Q: What is the target, and where does the binder sit?

A: It is a helix-turn-helix transcriptional regulator from Actinomycetes. The binder, a nanobody, is modelled against a mostly helical surface and nearby loops. All structures and binding effects here are computed, not measured.

Q: Here is the target sequence: MTTDTTRRPATGADPEQACPIAGVVDLVFSRWTTPILWALHEFGRQRFVELERRLTSISPKVLTQRLRQLERDGLVRRTYYPEVPPRVEYEISDLGRSLAPLFAALADWSAANLPQVEQARQDYDAR

And here is the starting nanobody: ELQLVESGGGLVQAGGSLTVSCAASGDVKGIWNMGWSRQAPGKERELVAEIQVLGGTYYADTVKGRFTISRDNAKNTLYLQMNSLKPEDTAMYYCAAFRVTPTTFSLHWGQGTQVTVSG

Here is the predicted structure of the unmutated complex.
């Protein structure tokens, strides 16, 4: 499922190497993915400084890294305007919008099941 | 419509403790992250603590070790236990929740509860 020609498919039984969407799964569960997608969904095209102001507590370094990852995975589109000085804007892509049902399903699952998960963690840790 | 209502604010002496609560009601499905932010007069709002959808927590450096965030999923209520309070903790404390539906991402805020630390 990757179009990255520099990456070789896994040939063994390692689940991380055999899963074609492992990189996207890691990004989806990143702490900042939902806040960034919210900001771009709610406010449309945004410059970096505007996102930084809306996402209080994210450092510029982390925001840069997350935006690069989201762009690389096609969830966010970066648009360069050849002005003087140049202007760069970010927006959520159609692919990024398509993640909303998956996030909603996980949120619903968590609401129903997190107490059981928390109990299991406590039982394990008490051993 | 998701509604967030904070309570439990008040006046407390430095070194004291206080618990604030945030009750979520209405459209409570799809809550992804919930957290507390605070805003002191003349300052920008800052994130204080957050619980993520699978239970992971985050704390600002200024409150680590003193504040504890927790959630009661059965009651749709978020708590912030604040210990060893300092005058610098004086602020309006706001509950926030990210909500995700199959078609949208949204951020919701409560109206806030005032915490005042004297002495």
């Amino acid at each position: 499922m990757t179009t990255d020609t520099t990456r070789r498919p896994a040939t063994g039984a390692d689940p991380e190497q055999a899963c074609p969407i492992a990189g996207v799964v890691d990004l989806v569960f990143s702490r900042w993915t939902t806040p960034i997608l919210w900001a771009l969904h709610e406010f449309g095209r945004q410059r970096f400084v505007e996102l930084e102001r809306r996402l209080t507590s994210i450092s510029p370094k982390v925001l840069t890294q997350r935006l690069r990852q989201l762009e690389r995975d096609g969830l966010v589109r970066r648009t360069y305007y050849p002005e003087v000085p140049p202007r760069v804007e970010y927006e959520i892509s159609d692919l990024g919008r398509s993640l909303a049902p998956l996030f909603a399903a996980l949120a619903d699952w968590s609401a129903a099941n997190l107490p059981q998960v928390e109990q299991a963690r406590q039982d394990y840790d008490a051993r | 419509e998701l509604q967030l209502v904070e309570s439990g604010g008040g006046l407390v002496q430095a070194g004291g403790s206080l618990t604030v609560s945030c009750a979520a009601s209405g459209d409570v499905k799809g809550i992804w992250n919930m957290g507390w932010s605070r805003q002191a007069p003349g300052k920008e709002r800052e994130l204080v603590a957050e619980i993520q959808v699978l239970g992971g927590t985050y704390y600002a450096d200024t409150v680590k070790g003193r504040f504890t965030i927790s959630r009661d999923n059965a009651k749709n209520t978020l708590y912030l236990q604040m210990n060893s309070l300092k005058p610098e903790d004086t602020a309006m404390y706001y509950c926030a929740a990210f909500r995700v539906t199959p078609t949208t991402f949204s951020l919701h805020w409560g109206q806030g509860t005032q915490v005042t630390v004297s002495g």

How are variants compared?

A: Each is judged against the parent sequence, the best binder so far. Changes are always in the binder, and numbering runs sequentially along each chain, without an antibody scheme.

Q: L54 in CDR2 makes a backbone hydrogen bond to target R121. Does L54K compromise recognition?

A: Yes, predicted recognition is badly compromised, and no reliable pose emerges. A charge may be unwelcome among the nearby hydrophobic target residues.

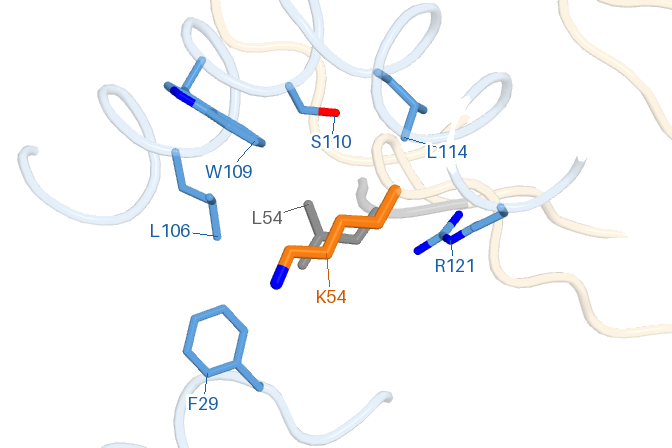
L54K laid onto the parent pose near target F29, W109 and R121, with the old side chain gray, the new one orange and target residues blue. The close-ups each come from a single predicted structure, whose polar contacts are dashed; only those that persist from model to model count as bonds in the text.

Q: F105 in CDR3 rests against target L37, W38, H41, A100 and F103. Does the F105Q variant bind more tightly?

A: No, predicted binding is weaker. Its placement is uncertain, but a polar amide probably cannot replace a ring in this largely hydrophobic pocket.

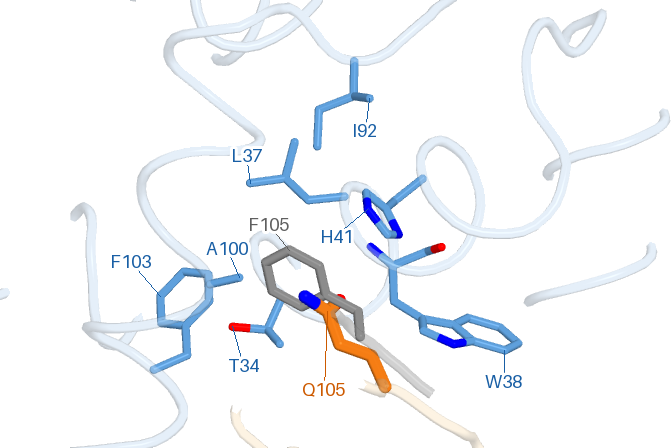
F105Q among target L37, W38, H41, A100 and F103.

Q: In CDR3, S106 grazes target W38 and L107 packs against it. In which direction do S106D and L107F together push binding?

A: Downward, in the prediction. Without a dependable pose, neither the added charge nor the added bulk can be singled out.

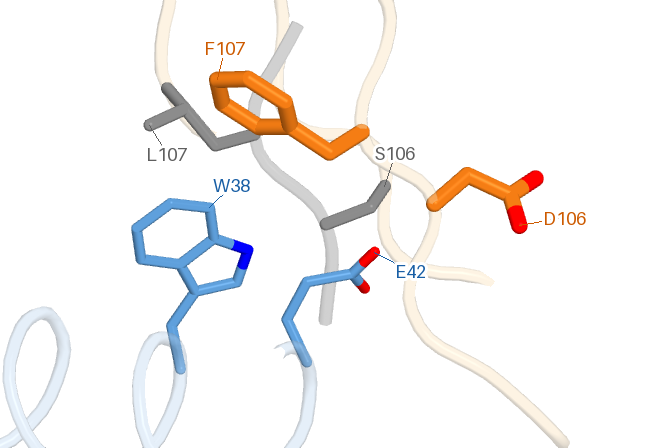
S106D and L107F beside target W38 and E42.

Q: Also in CDR3, F98 lies on target P35 and W38, and T104 hydrogen-bonds to target H41. Is the variant with F98Y and T104S a better binder?

A: Yes, it is predicted to be far better, and it becomes the parent sequence. Y98 keeps the same partners, while S104 only brushes target H41 and A100. Framework L47 gains a backbone hydrogen bond to target S57, and binder V100 loses its packing on target A104. The nanobody may settle differently, but these contacts hardly explain so large a gain.

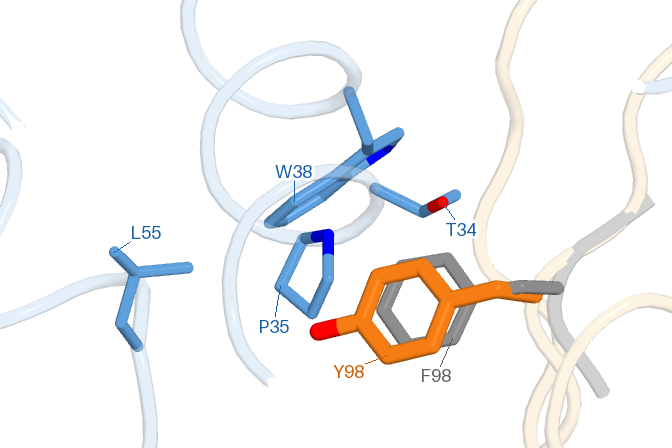
F98Y beside target T34, P35 and W38.

Q: In CDR2, E50 forms a salt bridge with target R31, and G55 skims target L114. How does the variant with E50R and G55Q compare in affinity?

A: Its predicted affinity falls far short, with no trustworthy pose. Repulsion between the two arginines is plausible, though replacing the flexible glycine could also hurt.

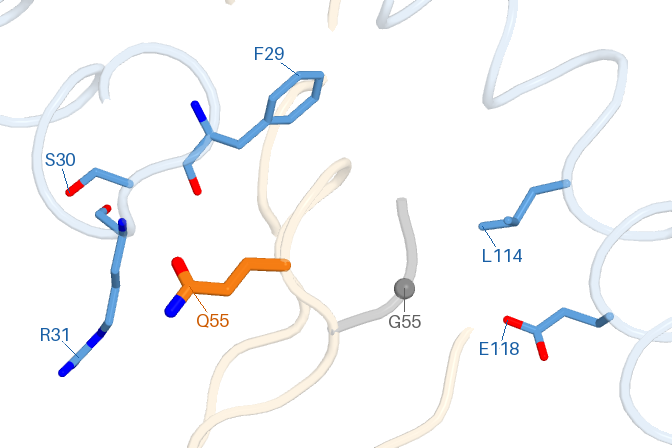
G55Q laid onto the parent pose near target F29, R31 and L114.

Q: G30 in CDR1 makes a backbone hydrogen bond to target D108, and L54 now leans on target F29. Do G30W and L54F compromise recognition?

A: No, predicted recognition improves, and both are kept. W30 packs against target A104 and D108 and hydrogen-bonds to the latter. F54 reaches target F29, L106, W109, S110 and L114. Binder Y98 adds contact with target T34, while binder Q52 and P102 lose packing on target R31 and P101, respectively. Either new ring may help by burying more surface.

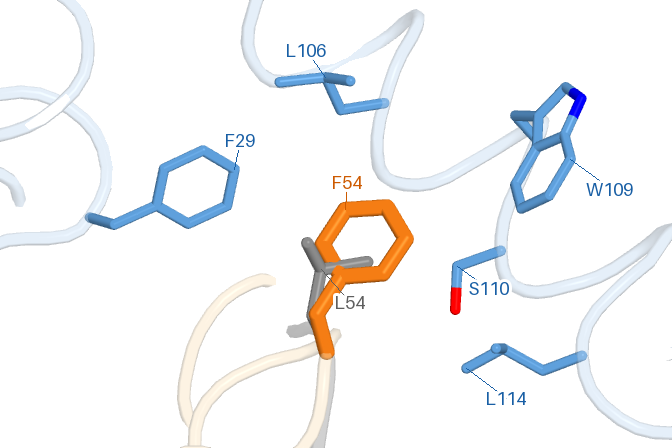
L54F among target F29, L106, W109, S110 and L114.

Q: T103 in CDR3 lightly touches target H41 and A100, while F105 fills its pocket beside target W38. Does the variant with T103I and F105G bind more tightly?

A: No, computed binding is much weaker, and the pose is unresolved. Losing the ring is the likely cause, in keeping with F105Q, although T103I may contribute.

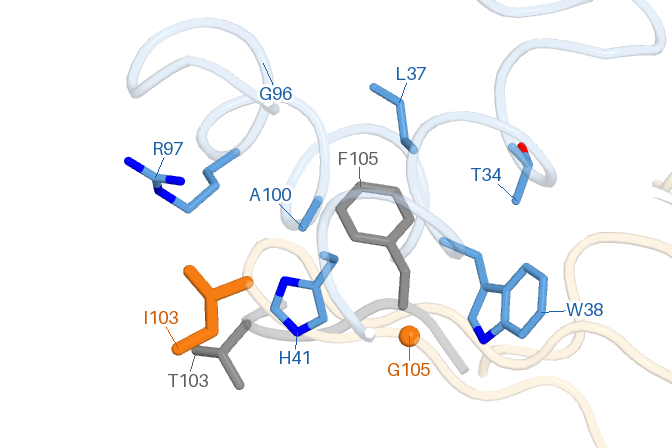
T103I and F105G laid onto the parent pose near target L37, W38, H41 and A100.

Q: V53 in CDR2 contacts target A107 and makes a backbone hydrogen bond to target S110. Which way does V53S push binding?

A: Downward, as modelled. Serine keeps the hydrogen bond but loses the packing, suggesting that valine's small nonpolar contact is useful.

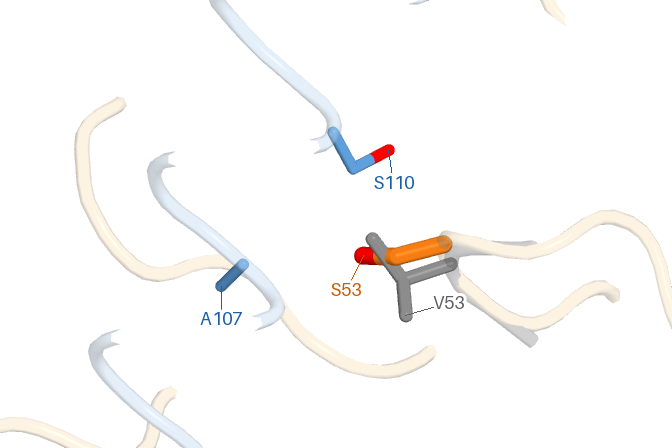
V53S beside target A107 and S110.

Q: N33 in CDR1 only just reaches target R31, T34 and P35. Is the N33Q variant a better binder?

A: Yes, it is the better binder by prediction and becomes the parent sequence. Q33 hydrogen-bonds to the backbone of target R31, probably because the extra methylene brings its amide within range.

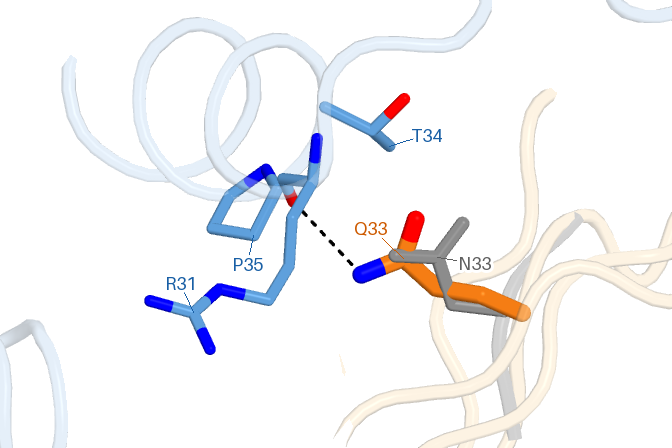
N33Q beside target R31, T34 and P35.

Q: Binder F54 now nestles against target F29, L106, W109 and S110. How does F54E compare in affinity?

A: It is predicted to fall far short. Glutamate retains only target F29, and binder Q33 loses its hydrogen bond. As with lysine, a charge seems poorly suited to this greasy patch.

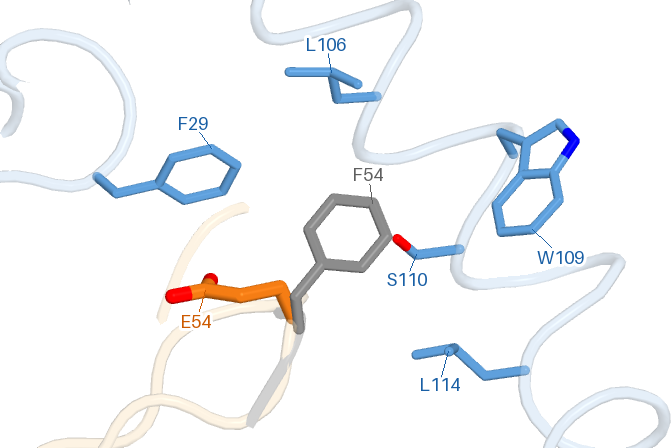
F54E near target F29, L106, W109 and S110.

Q: I31 in CDR1 brushes target A107, and T101 in CDR3 brushes target A100, P101 and A104. Do I31L and T101M compromise recognition?

A: Yes, severely, according to the prediction. Both new side chains remain marginal to the interface, and binder Q33 gains packing on target P35, so the contacts do not explain the loss. The original beta-branched residues might support the loop shapes.

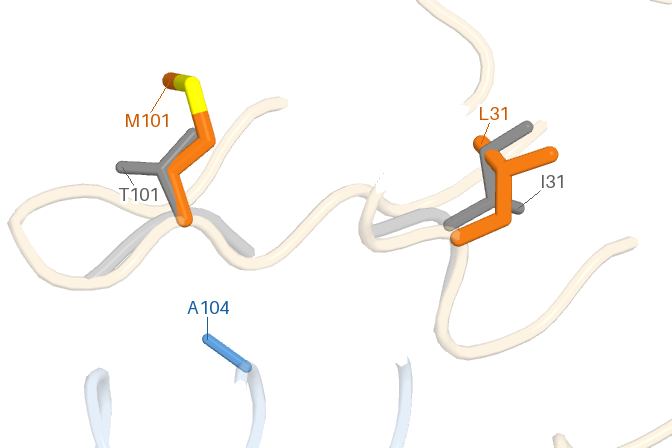
I31L and T101M with target A104.

Q: With F54 on its patch around target F29 and W109, and T101 at the rim by target A100, do F54Y and T101Y give tighter binding?

A: No, predicted binding is far weaker. Y54 packs against target F29 and hydrogen-bonds to its backbone but loses the rest of the patch, while Y101 merely grazes target A100. Binder Q33 and Q52 lose hydrogen bonds to the target backbone, though Q33 gains packing on target P35. The hydroxyl may displace the ring at 54, but T101Y could share the blame.

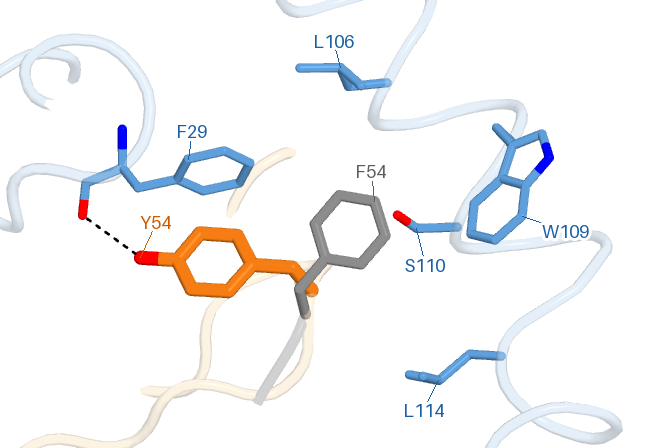
F54Y near target F29, L106, W109 and S110.

Q: Binder Y98 covers target T34, P35 and W38, and F105 sits in its pocket around target L37 and F103. In which direction do Y98H and F105Y push binding?

A: Sharply downward, in the model. H98 loses target T34. Y105 keeps the pocket contacts, adds target I92 and hydrogen-bonds to the backbone of target G96 and A100, while binder V53 picks up packing on target A107. The cost of burying a hydroxyl, or of shrinking the ring at 98, may outweigh these additions.

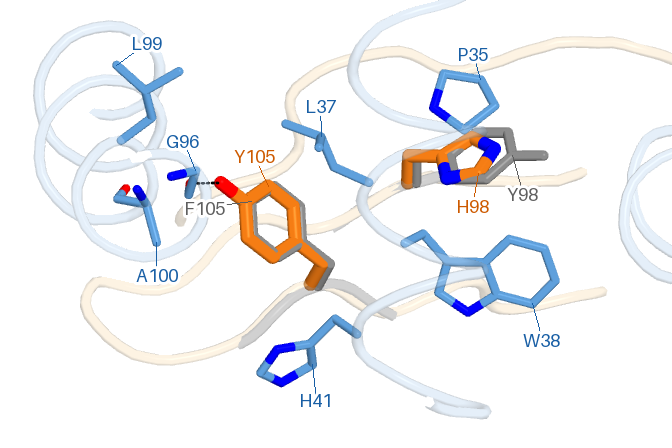
Y98H and F105Y among target P35, W38, H41, G96 and A100.

Q: F54 and Y98 cover the patches around target F29 and P35, respectively. Is the variant with F54L and Y98D a better binder?

A: No, it is predicted to be poorer. L54 holds target F29 and S110 but loses L106 and W109. D98 contacts and hydrogen-bonds to target T34, giving up P35 and W38. Elsewhere in the binder, Q33 gains a hydrogen bond, V53 gains packing and Q52 loses a hydrogen bond. Reduced aromatic coverage at either site is a likely cost.

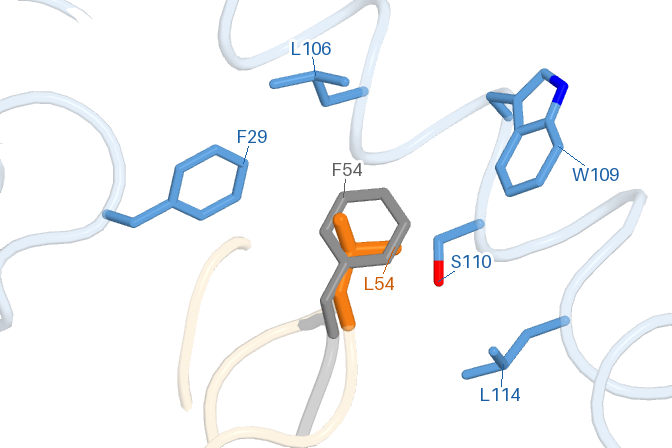
F54L near target F29, L106, W109 and S110.

Q: Binder S106 has only glancing contact with target W38. How does S106T compare in affinity?

A: Its predicted affinity closely matches that of the parent sequence, which stays. Threonine makes the same slight contact, so its methyl group apparently adds little.

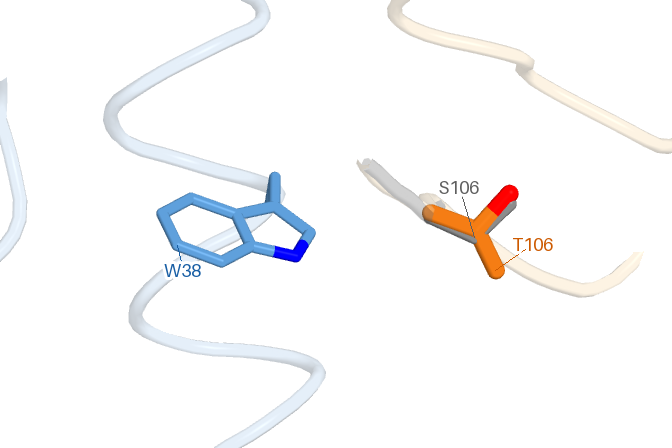
S106T beside target W38.

Q: K29 in CDR1 skims target D108. Does K29N compromise recognition?

A: No, predicted recognition is essentially unaffected, and the change is not kept. Asparagine has no consistent target contact, suggesting that the lysine's charge contributes little.

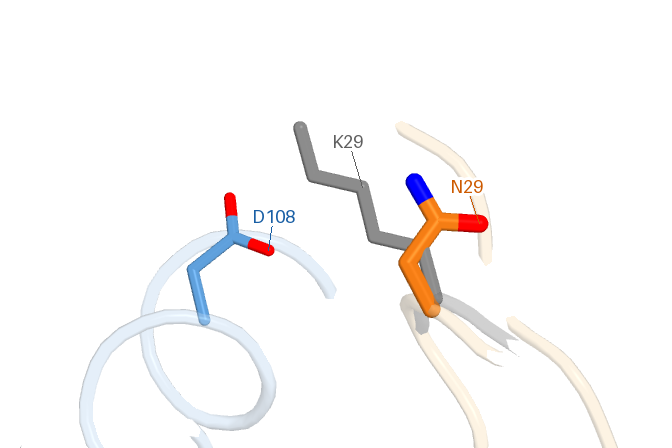
K29N near target D108.

Q: Which design ranks highest overall?

A: The one carrying G30W, N33Q, L54F, F98Y and T104S. It is predicted to bind far better than the start, with a confidently modelled interface. Its sequence is: ELQLVESGGGLVQAGGSLTVSCAASGDVKWIWQMGWSRQAPGKERELVAEIQVFGGTYYADTVKGRFTISRDNAKNTLYLQMNSLKPEDTAMYYCAAYRVTPTSFSLHWGQGTQVTVSG

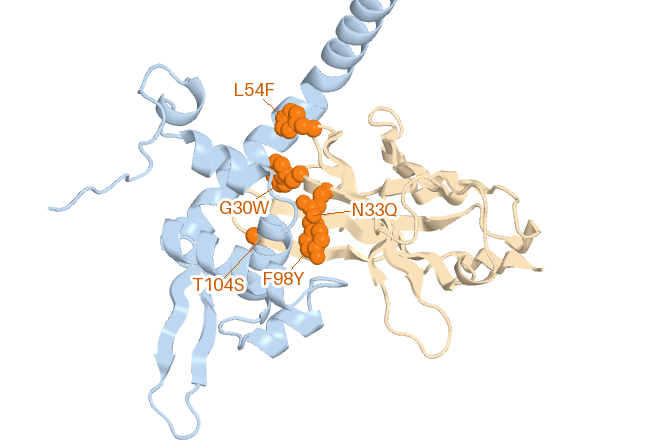
The final complex, with the target pale blue, the binder pale orange and side chains that differ from the start as orange spheres.

Q: What does this target want from a binder?

A: The predictions favor aromatic side chains on its hydrophobic patches. Phenylalanine suits binder position 54, against target F29, L106 and W109, and position 105, against target L37, W38 and F103. Binder W30 and Y98 extend the coverage, though each arrives with a second change and cannot take sole credit. Binder W32 also packs broadly but is never varied.

Around that core, they favor glutamine at binder position 33 to reach the target backbone, and nonpolar valine over serine at 53. Positions 29 and 106 tolerate the changes tried.

They disfavor charge at binder position 54 and loss of the ring at 105. Paired changes also caution, less specifically, against tyrosine at either site, histidine or aspartate at 98, bulk at 101, and arginine at 50 near target R31. Extra hydrogen bonds alone do not ensure better predicted binding.